Q: The target is ADP-ribose pyrophosphatase, with this sequence: MSAAVVVHDRERGRVVLLRRGAGARFGAGLWDLPVGKCEPGEPVTRAAVRELYEETGLRVAAEDLRLAHVVHAAPGVGSAAGFLTVVFVTERWSGEPVNREPGKHEAVTWVATDALPAGEMVLSTDRMLTRALGGPAGVSLHGWD

The starting minibinder is: MTLALQLRDLYRSLTDPREQAAVFLVIEIGYGTDKARAARGLLDESERRGYADYKVVYAELAESMRRQQ

Modelled complex:
């Protein structure tokens, strides 16, 4: 199970995205949310806070995370095992985004919500952003039909 | 609001048993099978309507995810 975070600067109309590196197992060169796997026994909100900092240097409090979306992809969609991702959104953070994992990611930056790279995103990232930015929480299913 | 309450509210807002099973899987992984069963018993009849086939698929995926975590 993975945790992803949408850091949304509502005043400036922007979110933090990262670009996957050329060596990624899947989605190389595509835009993604800050996201990572939960460690064994790690609460998903702690994983979200930890992975966000590790990837971007941004700090958020777990209590400021809101559930925005759940994505469930079948085996063979995006990975051999499939995936389950819990997506959070917050409008409260501290720091500025920096690329803390330059071996894994090509970029970490603010992206305007009216200029999202829709054709260049990892699977479901566009739906995750739509839900996080104004929709009620929901679920996306991939490869189950 | 706690994540558990947000997951409950999300679960209750869904009518597709496949979507409901995804939320149930998050609860099971995050809070354990006993908590997930208690949450299901309180939430609704959607679990009885027809997610049995999805339950088998999700149980296999949940086991695969536990091995990967």

A: All structures and binding outcomes here are computed predictions, with no measured affinities behind them.

Q: What do Leu25→Phe and Val26→Leu do in the binder's second helix?

A: The design is predicted to bind far worse. Originally, Leu25 rests on the target's Leu84, while Val26 nestles among its Met1, Val70, Leu84 and Val86. Both replacements are hydrophobic but larger, so crowding is plausible, though the variant has no reliable placement to inspect.

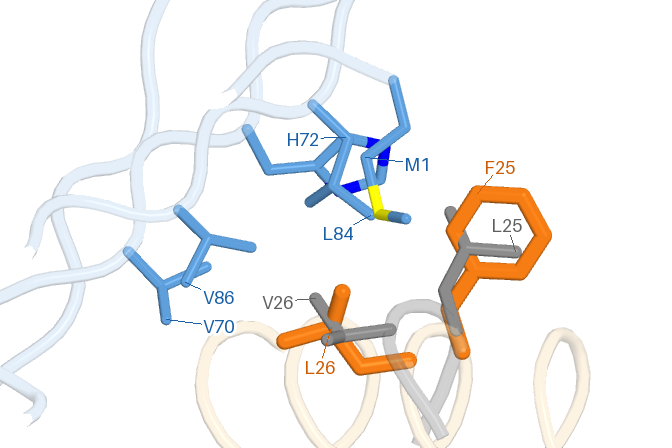
Val26→Leu and Leu25→Phe are shown with old side chains gray, new ones orange, and target Met1, Val70, His72, Leu84 and Val86 blue. Dashes in these pictures mark polar contacts in a single prediction; the description keeps to bonds found in a majority of the models.

Q: What about Arg18→Asn, Leu25→Met, Val26→Trp and Leu61→Gln?

A: Predicted binding is worse. Trp26 reaches target Val44 and Leu67 but leaves Leu84, Met25 adds target His72, and Gln61 hydrogen-bonds to the target's Ala81 backbone. However, Arg18's salt bridge to target Asp145 disappears, as does binder Leu7's contact with Leu67. The new contacts apparently fail to compensate.

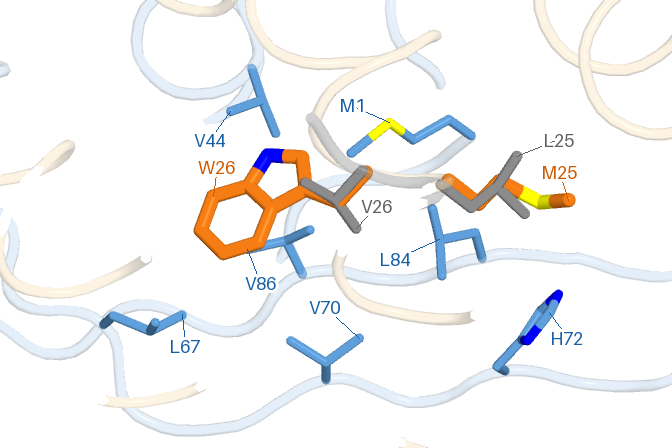
Val26→Trp and Leu25→Met appear with target residues including Val44, Leu67, His72 and Leu84.

Q: How do Val23→Tyr and Val26→Met fare?

A: They are predicted to bind far worse. Val23 only grazes target Val139, and Met26 puts a long, flexible chain where compact valine sat. Either might disturb how the second helix lies, but the modelled complex is too uncertain to tell.

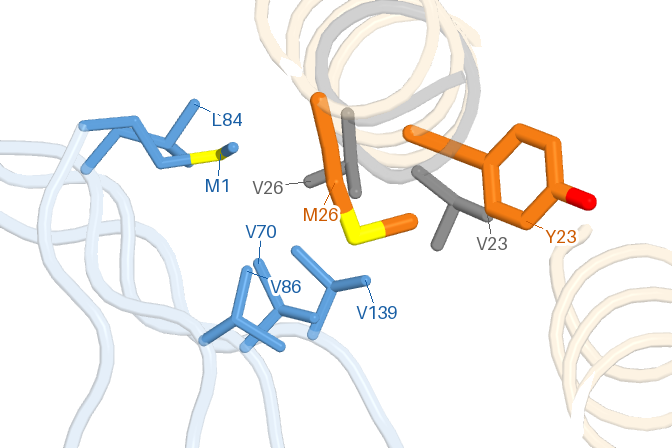
Val26→Met and Val23→Tyr are drawn with target Met1, Val70, Leu84, Val86 and Val139.

Q: And Arg18→Glu, Val26→Tyr, Ile29→Lys and Arg37→Lys?

A: Again the prediction is far worse binding, with no dependable arrangement. Glu18 reverses the charge that paired with target Asp145, Tyr26 brings bulk to the hydrophobic patch, and Lys29 replaces a nonpolar contact with target Met1. Any of these could contribute.

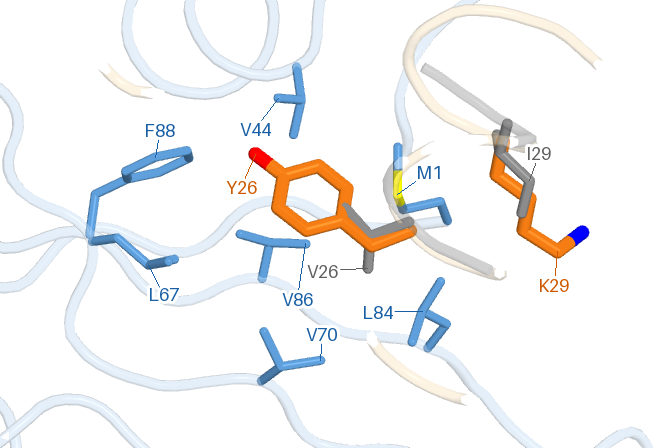
Val26→Tyr and Ile29→Lys are shown with target residues including Met1, Val70 and Val86.

Q: What happens with Leu25→Lys and Leu42→Gln?

A: This design is predicted to bind far better and becomes the parent sequence, on which further changes are made. Lys25 still lies against target Leu84; lysine's hydrocarbon stem can pack while its charged tip stays in water. Binder loop position 42 has no lasting contact before or after, but binder Glu47 gains a salt bridge to target Arg46. That bridge may help, although neither change can be credited alone.

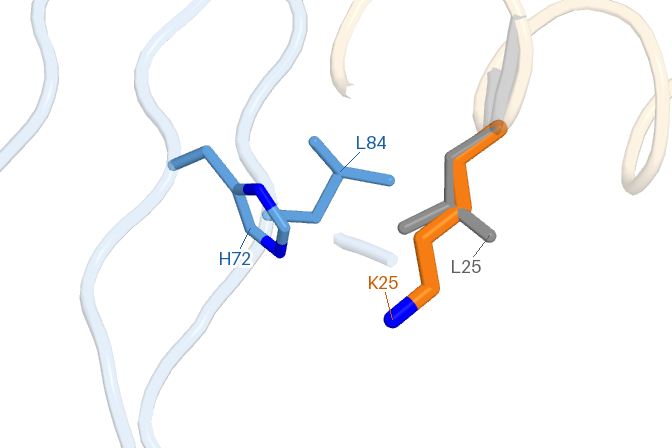
Leu25→Lys appears beside target His72 and Leu84.

Q: What follows from Tyr11→Arg, Gln42→Leu, Ser46→Ala and Ser64→Ala?

A: Binding is predicted to be far worse. None of these positions holds the target directly, yet the binder shifts and loses its salt bridges to target Asp145 and Arg46. The effect seems indirect, perhaps involving the binder's own shape and the reversal at position 42.

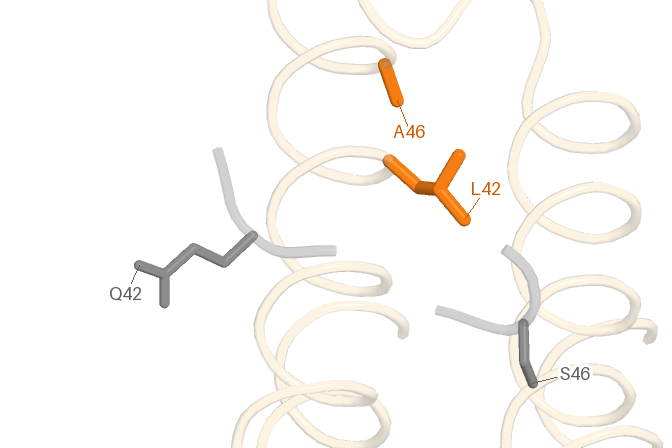
Gln42→Leu and Ser46→Ala are shown with the old binder laid onto the new pose and no target residue close enough to draw.

Q: How about Glu19→Val with Arg37→Lys?

A: The pair is predicted to bind far worse, and no trustworthy complex emerges. In the parent sequence, Glu19 lies against target Val139 and Leu141, and Arg37 against target Pro43. Valine may lack glutamate's reach, while lysine keeps arginine's charge but loses its flat end.

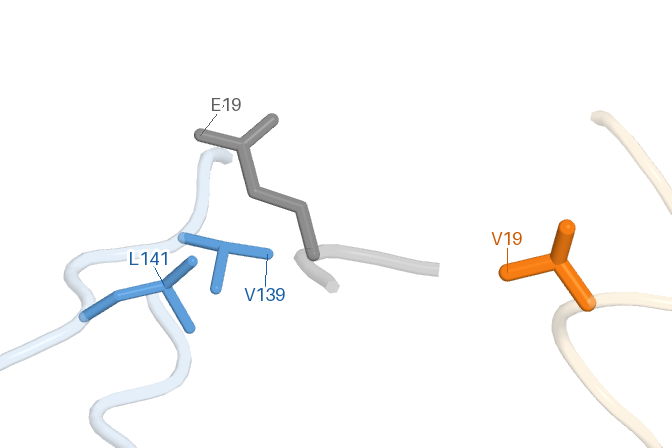
Glu19→Val is overlaid on the earlier pose beside target Val139 and Leu141.

Q: What do Leu14→Tyr and Arg40→Gln give?

A: Far worse predicted binding. Leu14, in a binder loop, contacts target Val139, whereas Arg40 merely brushes target Pro40 and Gly41. A rigid ring may fit poorly at 14, but the variant's placement is too unsure to confirm it.

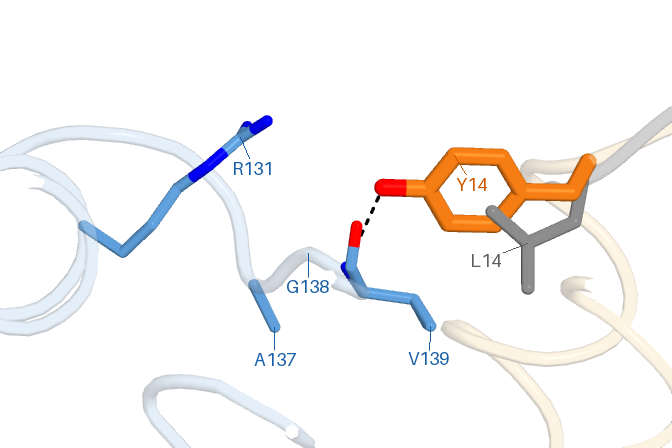
Leu14→Tyr is drawn with target Arg131, Ala137, Gly138 and Val139.

Q: And a round with Leu3→Arg and Val26→Glu?

A: It is predicted to bind far worse, without a credible docking. Leu3 had covered target Thr45, Leu67 and Phe88, and Val26 target Met1, Leu84 and Val86. Both changes bring charges to largely nonpolar surfaces, where shedding water is probably costly.

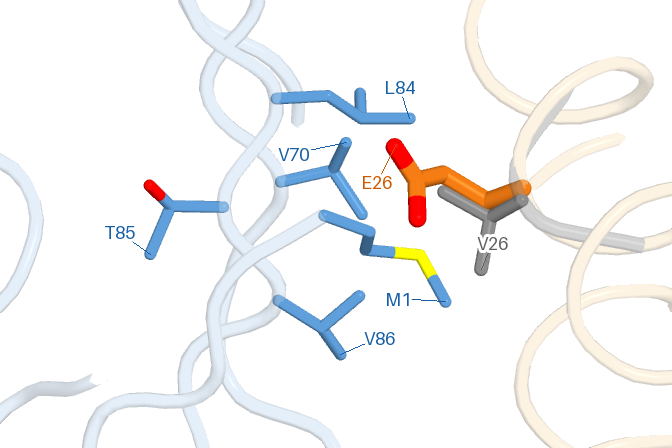
Val26→Glu is overlaid on the earlier pose with target Met1, Val70, Leu84, Thr85 and Val86.

Q: What comes of Gln6→Phe, Ile29→Val, Arg37→Lys and Tyr54→Asn?

A: This variant is also predicted to bind far worse. Gln6 hydrogen-bonds to the backbone of target Leu67, which a phenylalanine side chain cannot do. The other changes alter residues touching target Met1, Pro43 and, faintly, Val44. With the structure uncertain, the missing hydrogen bond is only one suspect.

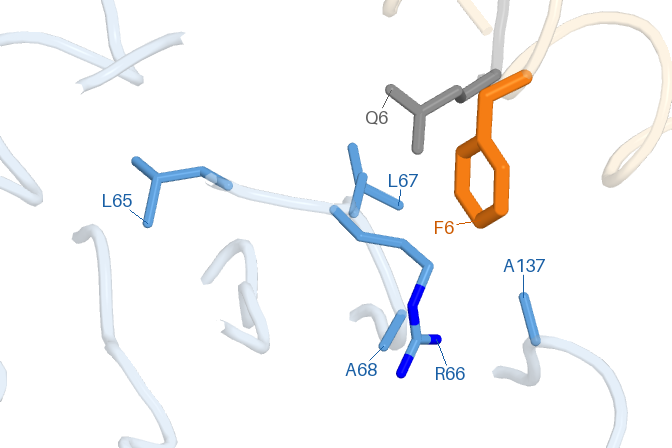
Gln6→Phe appears with target Leu65, Arg66, Leu67, Ala68 and Ala137.

Q: How do Ala36→Val and Glu47→Ile compare?

A: They are predicted to bind better, and both enter the parent sequence. Local contacts don't explain it: position 36 loses a faint touch on target Gly41, and Ile47 gives up the bridge to target Arg46. The benefit may lie elsewhere, as binder Leu10 gains target Val139, Val26 regains target Val70, and Arg18 hydrogen-bonds to the target's Trp144 backbone. Meanwhile, Leu3 leaves target Thr45 and Arg18 leaves target Leu141.

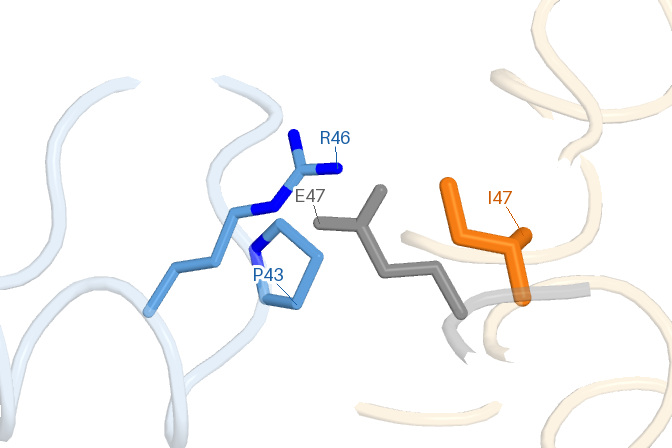
Glu47→Ile is shown beside target Pro43 and Arg46.

Q: What about Asp16→Leu and Glu19→Phe?

A: Far worse binding is predicted, with no convincing placement. Asp16 only skims target Leu141, while Glu19 lies on both that residue and Val139. Valine and phenylalanine at 19 have each featured in a losing design, suggesting that hydrophobicity alone is insufficient here, though neither was tried by itself.

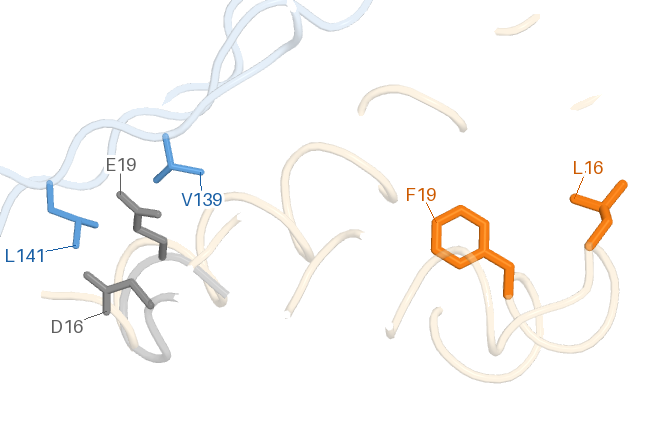
Glu19→Phe and Asp16→Leu are overlaid on the earlier pose with target Val139 and Leu141.

Q: What is the effect of Leu3→Met, Leu10→Phe, Ile29→Phe and Asp44→Asn?

A: The combination is predicted to bind far worse. Met3 adds target Thr45, Leu65 and Arg66, Phe10 keeps leucine's partners, and Phe29 adds target Cys38. But Asn44 loses aspartate's salt bridge to target Arg46, and binder Thr33 and Arg37 release target Gly41 and Pro43, respectively. Loosening that region may outweigh the extra packing.

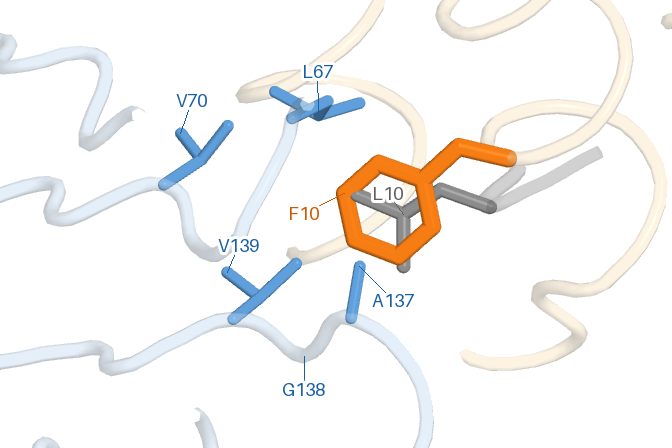
Leu10→Phe is drawn with target Leu67, Val70, Ala137, Gly138 and Val139.

Q: And Glu28→Arg, Thr33→Ile, Ile47→Glu and Leu61→Val?

A: Predicted binding is better, making this the parent sequence. Ile33 keeps threonine's contacts with target Gly41 and Pro43 and adds Glu42 between them, covering more of that loop. Glu47 restores the bridge to target Arg46, and binder Arg18 regains target Leu141. Positions 28 and 61 have no persistent contact before or after, so 33 and 47 are the likelier contributors, though none is isolated.

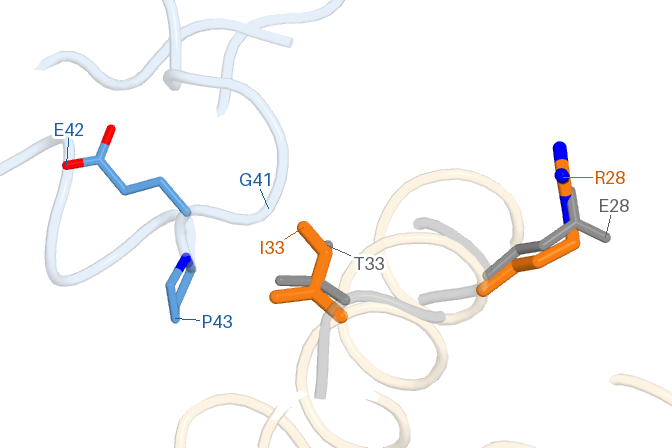
Thr33→Ile and Glu28→Arg appear with target Gly41, Glu42 and Pro43.

Q: How does a round with Leu14→Met and Arg37→Thr turn out?

A: It is predicted to bind about equally well, so the parent sequence stays. Met14 still meets target Val139. Thr37 gives up packing on target Pro43, but removes a positive charge near target Arg46 and hydrogen-bonds to the target's Gly41 backbone. Other contacts come and go, and the trades appear to cancel.

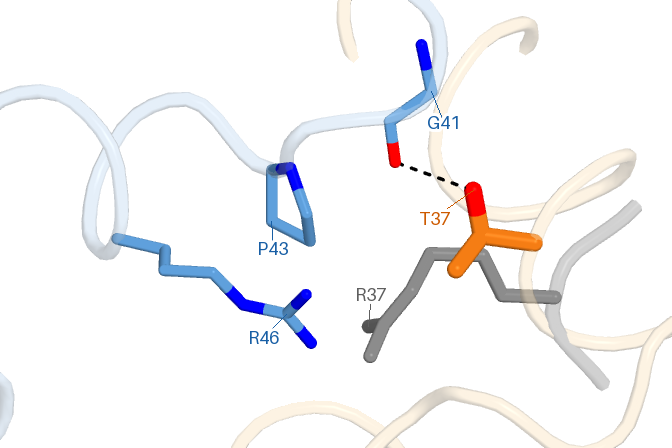
Arg37→Thr is shown with target Gly41, Pro43 and Arg46.

Q: What about Gly32→Glu, Val36→Ala, Ser46→Gln and Glu47→Asp?

A: Predicted binding is essentially unchanged, and these are not kept. Binder positions 32, 36 and 46 have no stable target contact either way. Asp47 preserves the bridge to target Arg46, suggesting that either acid can serve.

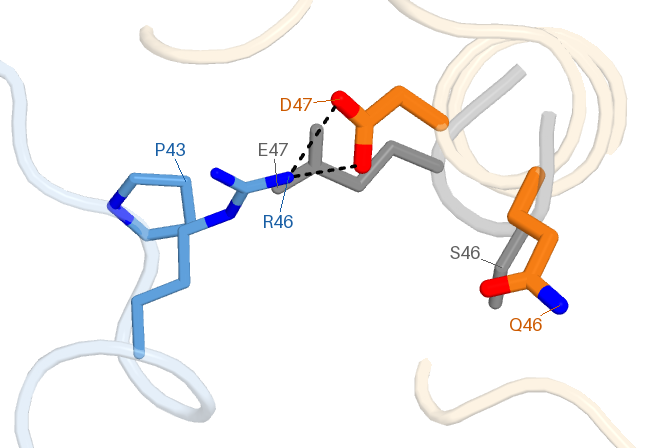
Glu47→Asp and Ser46→Gln are drawn with target Pro43 and Arg46.

Q: What happens with Leu3→Tyr, Leu7→Tyr, Leu14→Val and Asp44→Glu?

A: The variant is predicted to bind far worse. Both leucines had rested on target Leu67, with Leu3 also on Phe88. Now the binder moves: Tyr7 just grazes target Val70, Val14 loses target Val139, and Tyr3 and Glu44 hold nothing consistently. The tyrosines may be too bulky for the first helix's seat.

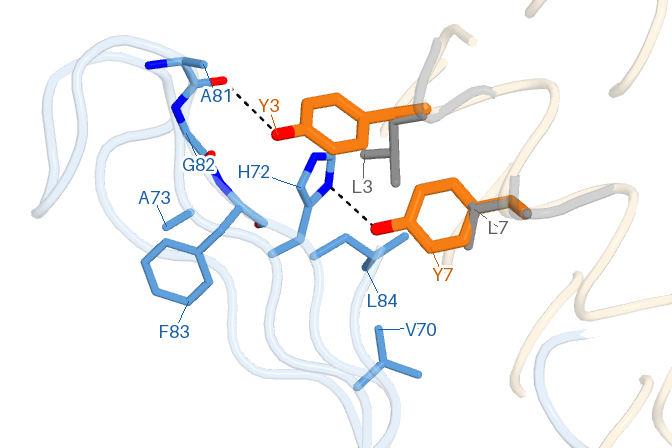
Leu3→Tyr and Leu7→Tyr are shown with the old binder laid onto the new pose, near target residues including Val70, His72 and Phe83.

Q: Which design is best overall?

A: The one carrying Leu25→Lys, Glu28→Arg, Thr33→Ile, Ala36→Val, Leu42→Gln and Leu61→Val. It is predicted to bind far better than the start, with a confidently modelled interface. Its sequence is: MTLALQLRDLYRSLTDPREQAAVFKVIRIGYGIDKVRAARGQLDESERRGYADYKVVYAEVAESMRRQQ

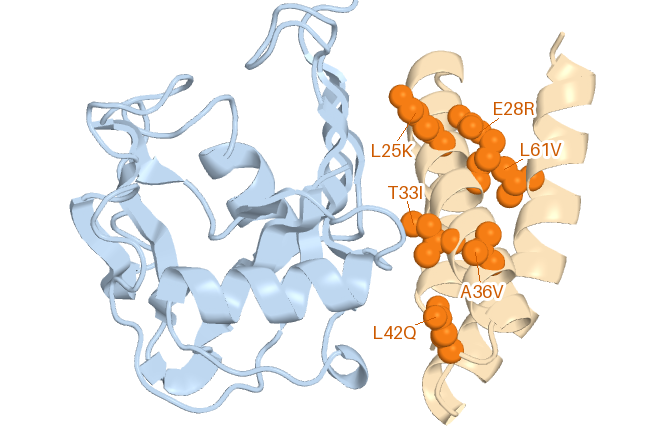
The final complex shows the target pale blue, the binder pale orange, and side chains differing from the start as orange spheres.

Q: What does this target want from a binder?

A: The predictions favor modest aliphatic side chains on its hydrophobic strands. Binder leucines 3, 7 and 10 gather around target Leu67, whose backbone takes a hydrogen bond from Gln6. Leucine or methionine at 14 meets target Val139, Ala22 meets target His72, and Ile29 meets target Met1. Compact Val26 fits among target Met1, Val70, Leu84 and Val86; every design replacing it is predicted to bind worse, though always alongside other changes.

Around that core, they favor long polar side chains that also pack: Arg18 and Glu19 by target Leu141, and Lys25 on target Leu84. Ile33 covers the target's Gly41 to Pro43 loop, and an acid at 47 pairs with target Arg46, although one improved design lacks that bridge. They disfavor combinations that put aromatic bulk or charge into the core, remove Gln6's hydrogen bond, or make position 19 hydrophobic.